Student: The target is archaeal elongation factor 1-beta, with this sequence: MGRVLVTLKILPDGVESNLDELTEKLKNLDVGKFNSIEKEPIAFGLVALKPSYVVEDSGGVSDLLEEKAREIAGVKAAEVVDATLV

The starting design is a 94-residue minibinder: SLVGRLIRYYQQQARNLRRLIAAGNTSRALVELLIDALEAHVGEVVEAVPEVDVTEVQRRIDEARRQLAEGPEGVHHALVTIVEILIRELQLLQ

The predicted pose of the binder on its target:
Amino acid sequence: MGRVLVTLKILPDGVESNLDELTEKLKNLDVGKFNSIEKEPIAFGLVALKPSYVVEDSGGVSDLLEEKAREIAGVKAAEVVDATLV
Amino acid sequence: SLVGRLIRYYQQQARNLRRLIAAGNTSRALVELLIDALEAHVGEVVEAVPEVDVTEVQRRIDEARRQLAEGPEGVHHALVTIVEILIRELQLLQ
Repeated sequence: MGRVLVTLKILPDGVESNLDELTEKLKNLDVGKFNSIEKEPIAFGLVALKPSYVVEDSGGVSDLLEEKAREIAGVKAAEVVDATLV
Repeated sequence: SLVGRLIRYYQQQARNLRRLIAAGNTSRALVELLIDALEAHVGEVVEAVPEVDVTEVQRRIDEARRQLAEGPEGVHHALVTIVEILIRELQLLQ
């Protein structure tokens, strides 16, 4: 019944996506408390973003994070890749 | 040198992709983005060296797209093909 640190993996639409703008939108998702964001280079300038958020350990919160992230323009895919009790 | 840095870059990208494959951290969306980025890179090579013959590289890219269309196992096959393009075909163009 503690809190959970949830990390998403965000794939931008392409190599020309504005990562700074996307980062600001991800910081402001208003689900839990934003913790940090890391950039994960993949290939040819394609970069994944990995934001993390501290949320209450309640049902459906990870799904809500994914849904809100997918609604951001410029996001091709969003999924939870880690969840750790804190 | 520039050529040496490009070869090391391709090898590093191939290692990263092999790690993703081994960990199962792959998706259709990732592969679609990688194929598009690879094809854009080939276009940049052609613009820089108009006489370069990219027929075989493009054939292998088309193969990766066909593999992706085969369903869930096609994601893995397409990624392996992309790694092979990075390791072999792109280096041969240099």

Where do they meet?

Tutor: The structures and binding effects here are all computational predictions rather than laboratory measurements. The target offers hydrophobic Leu11, Ile42, Ala43 and Leu46 on its strands, Phe44 and Asp13 in loops, and positively charged Lys76. The binder's helix 2 covers most of this site, with help from helices 1 and 4. Each variant is compared with the parent sequence, meaning the best design so far.

Student: What impact does the binder mutation Ala29Asp have on binding strength?

Tutor: Predicted strength increases, so it is carried forward. Ala29, on helix 2, touches the target's Lys76, while Asp29 also reaches Ala77. A negative charge plausibly suits the lysine, though no salt bridge appears. Helix 1 contacts also shift around the target's Ala43 and Phe44.

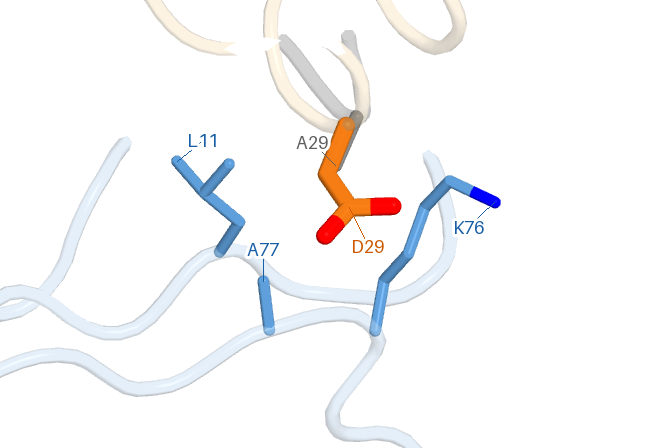
Ala29Asp is shown near target Leu11, Lys76 and Ala77, with the old side chain gray, the new one orange and target residues blue. These views use one predicted model apiece and draw its polar contacts as dashes; the text follows the consensus of the predictions, so the two can differ.

Student: Is Glu32Arg harmful or helpful to the complex?

Tutor: Very harmful in the model, and it is dropped. Glu32, on helix 2, forms a salt bridge with the target's Lys76. Arginine makes no stable contact, and its positive charge may repel the lysine.

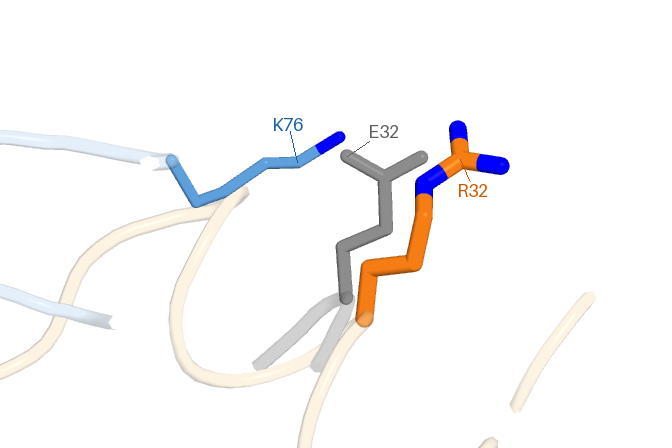
Glu32Arg is shown with target Lys76.

Student: Gain, loss or no change from Glu32Gln?

Tutor: A large predicted loss, so Glu32 stays. Glutamine is similar in size but uncharged, and it too loses the target's Lys76. That suggests the negative charge itself matters, beyond simply avoiding repulsion.

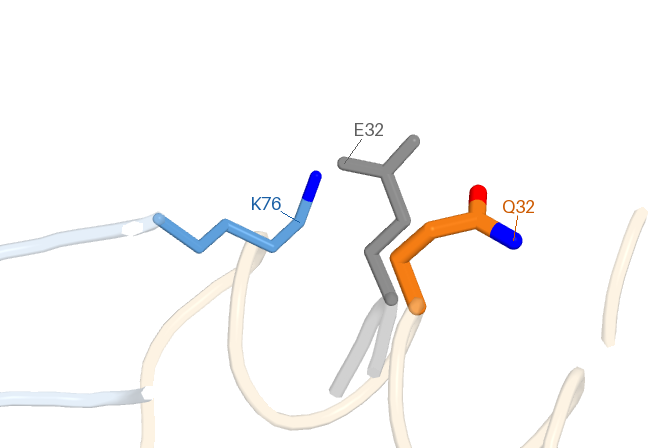
Glu32Gln is shown with target Lys76.

Student: Does Asp29Glu impair binding?

Tutor: Yes, modelled binding is impaired, and Asp29 remains. Glutamate still touches the target's Lys76 and Ala77, but binder Asn16, Leu17 and Ile82 lose their contacts around Ala43 and Phe44. The longer side chain may shift how the binder sits.

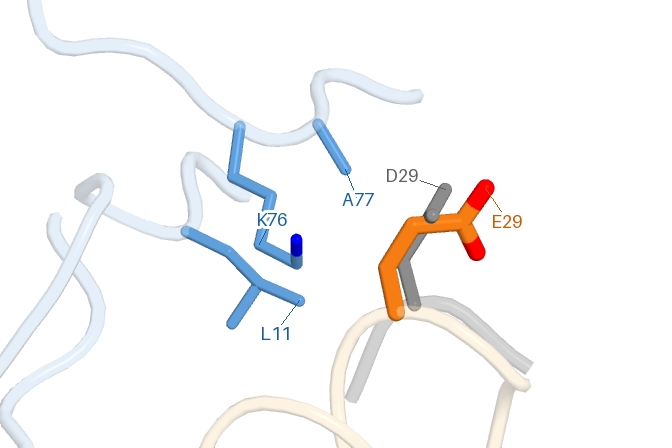
Asp29Glu is shown with target Leu11, Lys76 and Ala77.

Student: What does Asn16Phe do to binding?

Tutor: It is predicted to impair it, and is discarded. Asn16, on helix 1, lies against the target's Ala43, whereas the ring meets Ile42 instead. That hydrophobic pairing looks reasonable, so the contacts leave the loss unexplained.

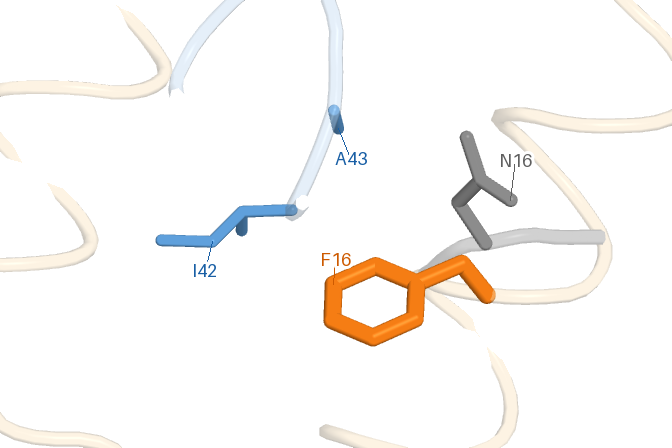
Asn16Phe is shown with target Ile42 and Ala43.

Student: How do Arg28Glu and His41Gln together affect binding strength?

Tutor: Computed strength increases, and both join the parent sequence. Both are on helix 2. Position 28 has no steady target contact before or after, while Gln41 rests against the target's Phe44, which His41 no longer does in the parent sequence. Flexible glutamine may fit better there, but the paired change prevents crediting either mutation.

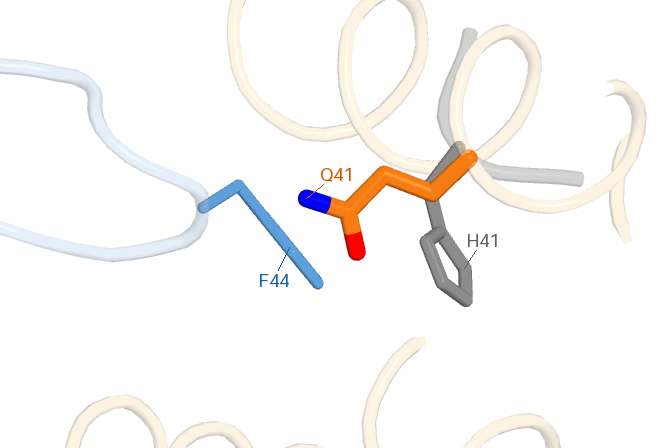
His41Gln is shown with target Phe44.

Student: Is Gly71Asp helpful or harmful?

Tutor: Helpful, by prediction, and it is kept. Neither residue at this binder loop position touches the target, so any effect is probably indirect. On helix 4, Val83 replaces Leu86 against the target's Phe44.

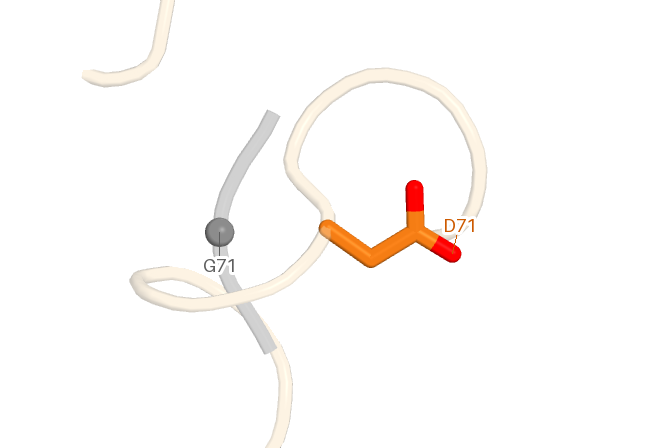
Gly71Asp is shown with the old binder laid onto the new pose and no target residue close enough to draw.

Student: Is Gln41Tyr a gain, a loss or no change?

Tutor: A large computed loss, so Gln41 stays. In the parent sequence, Gln41 now hydrogen-bonds to the backbone of the target's Phe44 as well as packing against that residue. Tyrosine does both too, but binder Leu34 and Val83 lose touch with Phe44. Its bulk may disturb the surrounding fit.

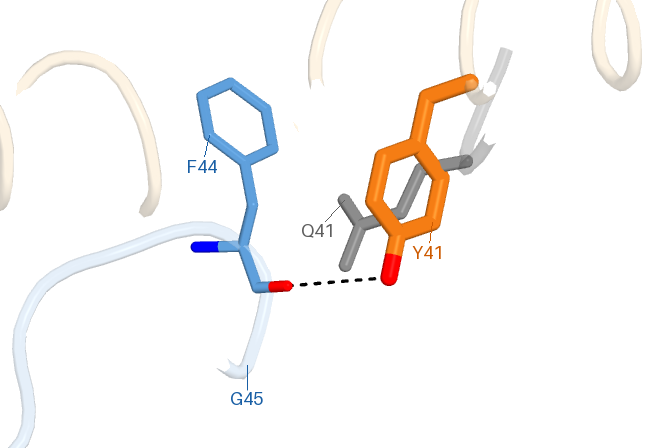
Gln41Tyr is shown with target Phe44 and Gly45.

Student: Does Leu2Glu impair binding?

Tutor: No, predicted binding is left intact, and the parent sequence stands. Position 2, at the start of helix 1, engages the target with neither side chain.

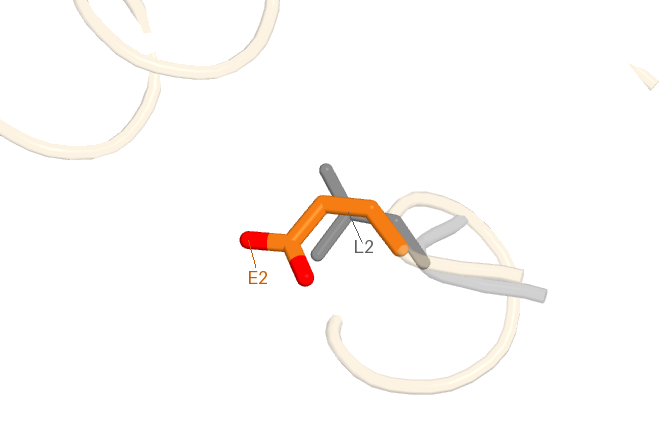
Leu2Glu is shown with no target residue close enough to draw.

Student: Explain what Glu56Asp does to binding.

Tutor: It leaves modelled binding about the same and is not adopted. It shortens an acidic side chain on helix 3 that makes no target contact either way.

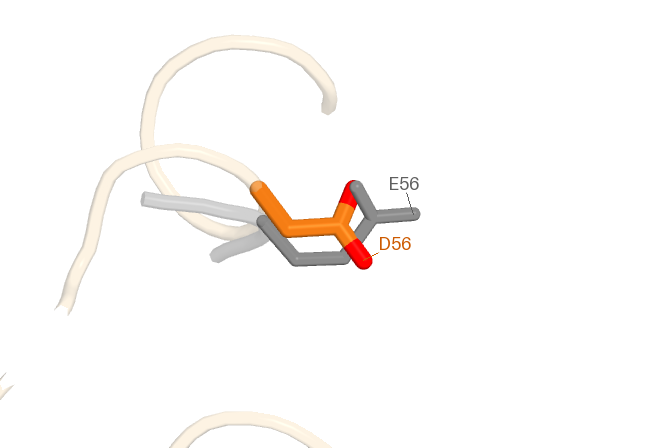
Glu56Asp is shown with no target residue within drawing range.

Student: What is the impact of Leu17Ile, Leu33Phe and Gln41Glu together?

Tutor: Predicted strength falls sharply, and none is kept. Position 17, on helix 1, still meets the target's Phe44. Leu33, on helix 2, contacts the target's Leu11, Asp13, Leu46 and Lys76, but phenylalanine trades Leu11 for Gly14. Glu41 loses the backbone hydrogen bond, perhaps because it lacks glutamine's donor group. Binder Asp29 and Glu32 also lose packing against Lys76, and a new hydrogen bond from binder Asn25 to target Lys9 evidently does not compensate. No single mutation can be blamed.

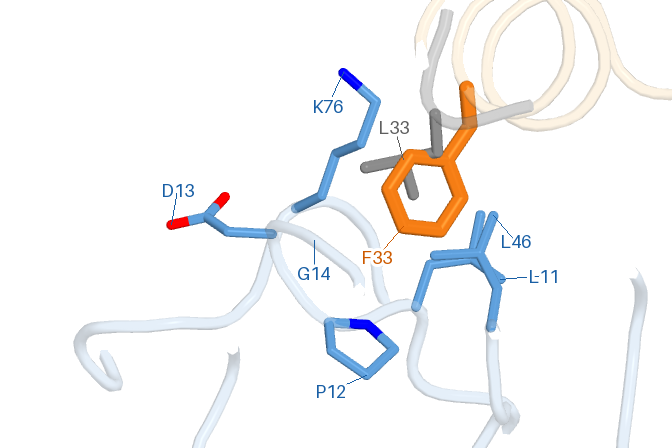
Leu33Phe is shown with target Leu11, Pro12, Asp13, Gly14, Leu46 and Lys76.

Student: Are Val3Ile and Asp62Ala harmful or helpful?

Tutor: Neither; the pair is predicted to be roughly neutral and is left behind. These positions, on helices 1 and 3, stay out of contact with the target.

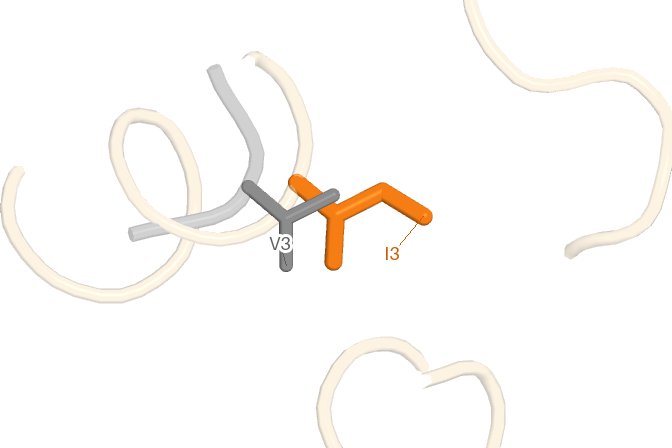
Val3Ile is shown with no target residue close enough to draw.

Student: Gain, loss or no change from Leu92Ala?

Tutor: Essentially no computed change, so Leu92 remains. This trims a hydrophobic side chain near the end of helix 4, where neither version reaches the target.

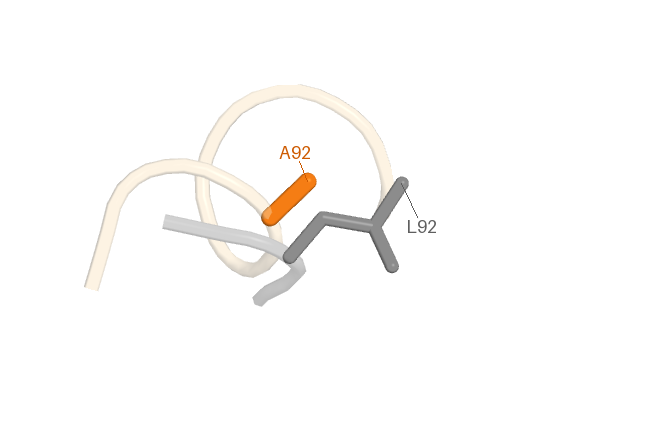
Leu92Ala is shown with no target residue within drawing range.

Student: Do Leu33Arg and Leu34Tyr together impair binding?

Tutor: Yes, severely in the prediction, and both are dropped. In the parent sequence, these helix 2 leucines cover the target's Leu11, Leu46 and Phe44. The variant cannot be placed reliably on the target, so its contacts are unknown. Adding charge and bulk to that hydrophobic patch is a plausible cause, though the mutations cannot be separated.

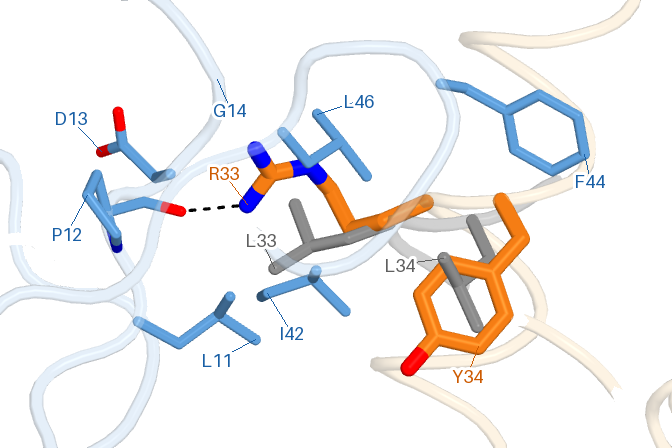
Leu33Arg and Leu34Tyr are shown with target residues including Leu11, Asp13, Phe44 and Leu46.

Student: What do Asp29His, Leu34Glu and Gln41Ile do to binding?

Tutor: Together they weaken predicted binding, so the parent sequence stands. His29 keeps the target's Ala77 but loses Lys76. Glu34 retains the target's Phe44 and adds Ile42, putting a charge against hydrophobic groups. Ile41 still touches Phe44, but its side chain cannot hydrogen-bond. Any of these could contribute.

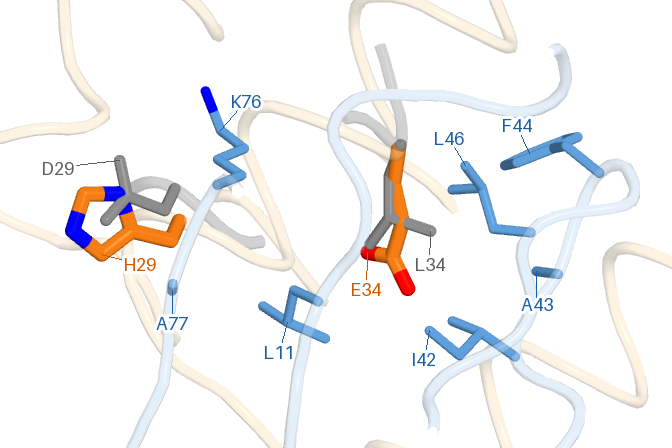
Leu34Glu and Asp29His are shown with target residues including Ile42, Phe44, Lys76 and Ala77.

Student: How do Val3Ile and Ala78Ser affect binding strength?

Tutor: Modelled strength is largely unaffected, and neither is carried forward. Position 3 again makes no target contact, nor does position 78 on helix 4, as alanine or serine.

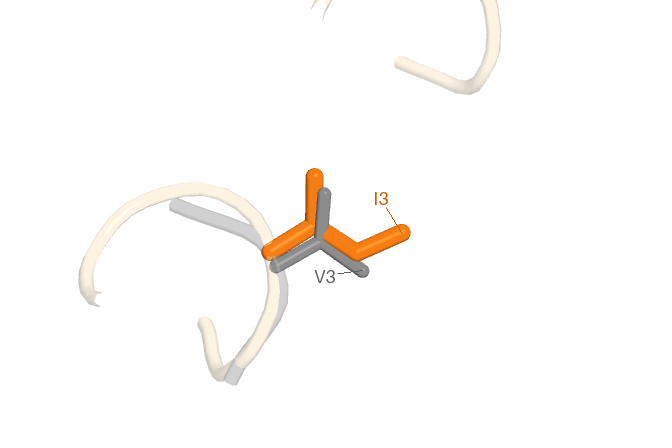
Val3Ile is shown with no target residue close enough to draw.

Student: Are Arg18Gln, Leu20Glu and Val57Ile harmful or helpful together?

Tutor: Helpful in the model, and all are kept. Position 18 on helix 1 and position 57 on helix 3 have no steady target contact before or after. Position 20, on helix 1, lies against the target's Ile42 as either leucine or glutamate. The contacts do not explain the gain or show which mutation provides it.

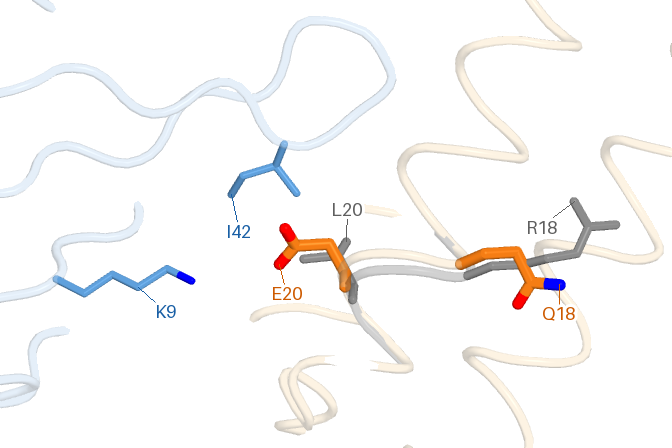
Leu20Glu and Arg18Gln are shown with target Lys9 and Ile42.

Student: Gain, loss or no change from Gln13Val?

Tutor: A large predicted loss, so Gln13 stays. On helix 1, it packs against the target's Phe44 and hydrogen-bonds to its backbone. Valine keeps the packing but loses the bond, which suggests that the polar interaction matters.

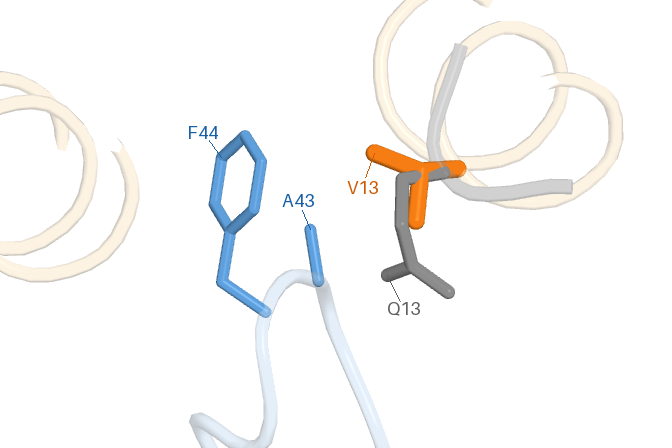
Gln13Val is shown with target Ala43 and Phe44.

Student: Which design comes out best overall?

Tutor: The one carrying Arg18Gln, Leu20Glu, Arg28Glu, Ala29Asp, His41Gln, Val57Ile and Gly71Asp. It is predicted to be far better than the start, with a confidently modelled interface.

Its sequence is: SLVGRLIRYYQQQARNLQREIAAGNTSEDLVELLIDALEAQVGEVVEAVPEVDVTEIQRRIDEARRQLAEDPEGVHHALVTIVEILIRELQLLQ

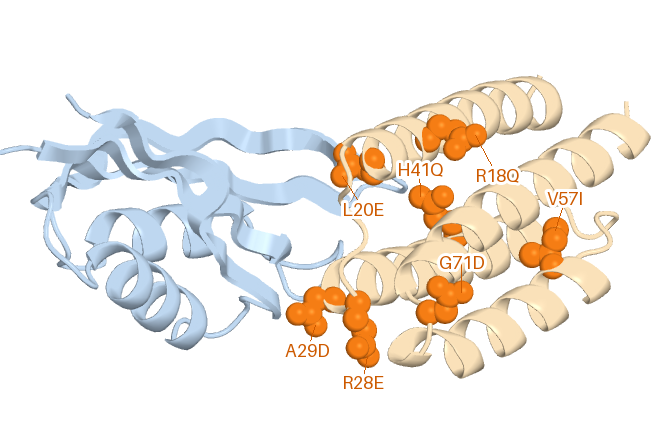
The final complex has the target pale blue, the binder pale orange and side chains that differ from the start as orange spheres.

Student: What does this target want from a binder?

Tutor: The predictions favor enclosing the target's Phe44 with binder Tyr10, Leu17, Leu34, Ala37, Leu38 and Val83, while glutamines at 13 and 41 hydrogen-bond to its backbone. Binder leucines at 30 and 33 cover the neighboring hydrophobic patch around the target's Leu11. Beside the target's Lys76, the models prefer acidic side chains: glutamate at 32 for the salt bridge and the shorter aspartate at 29.

They disfavor losing the charge at 32, lengthening 29, putting valine at 13, or placing aromatic rings at 16 or 41. Bulky or charged replacements at 33 and 34 also fare poorly, though they appear only in combinations. Mutations away from the interface mostly change little, with loop Asp71 a predicted exception.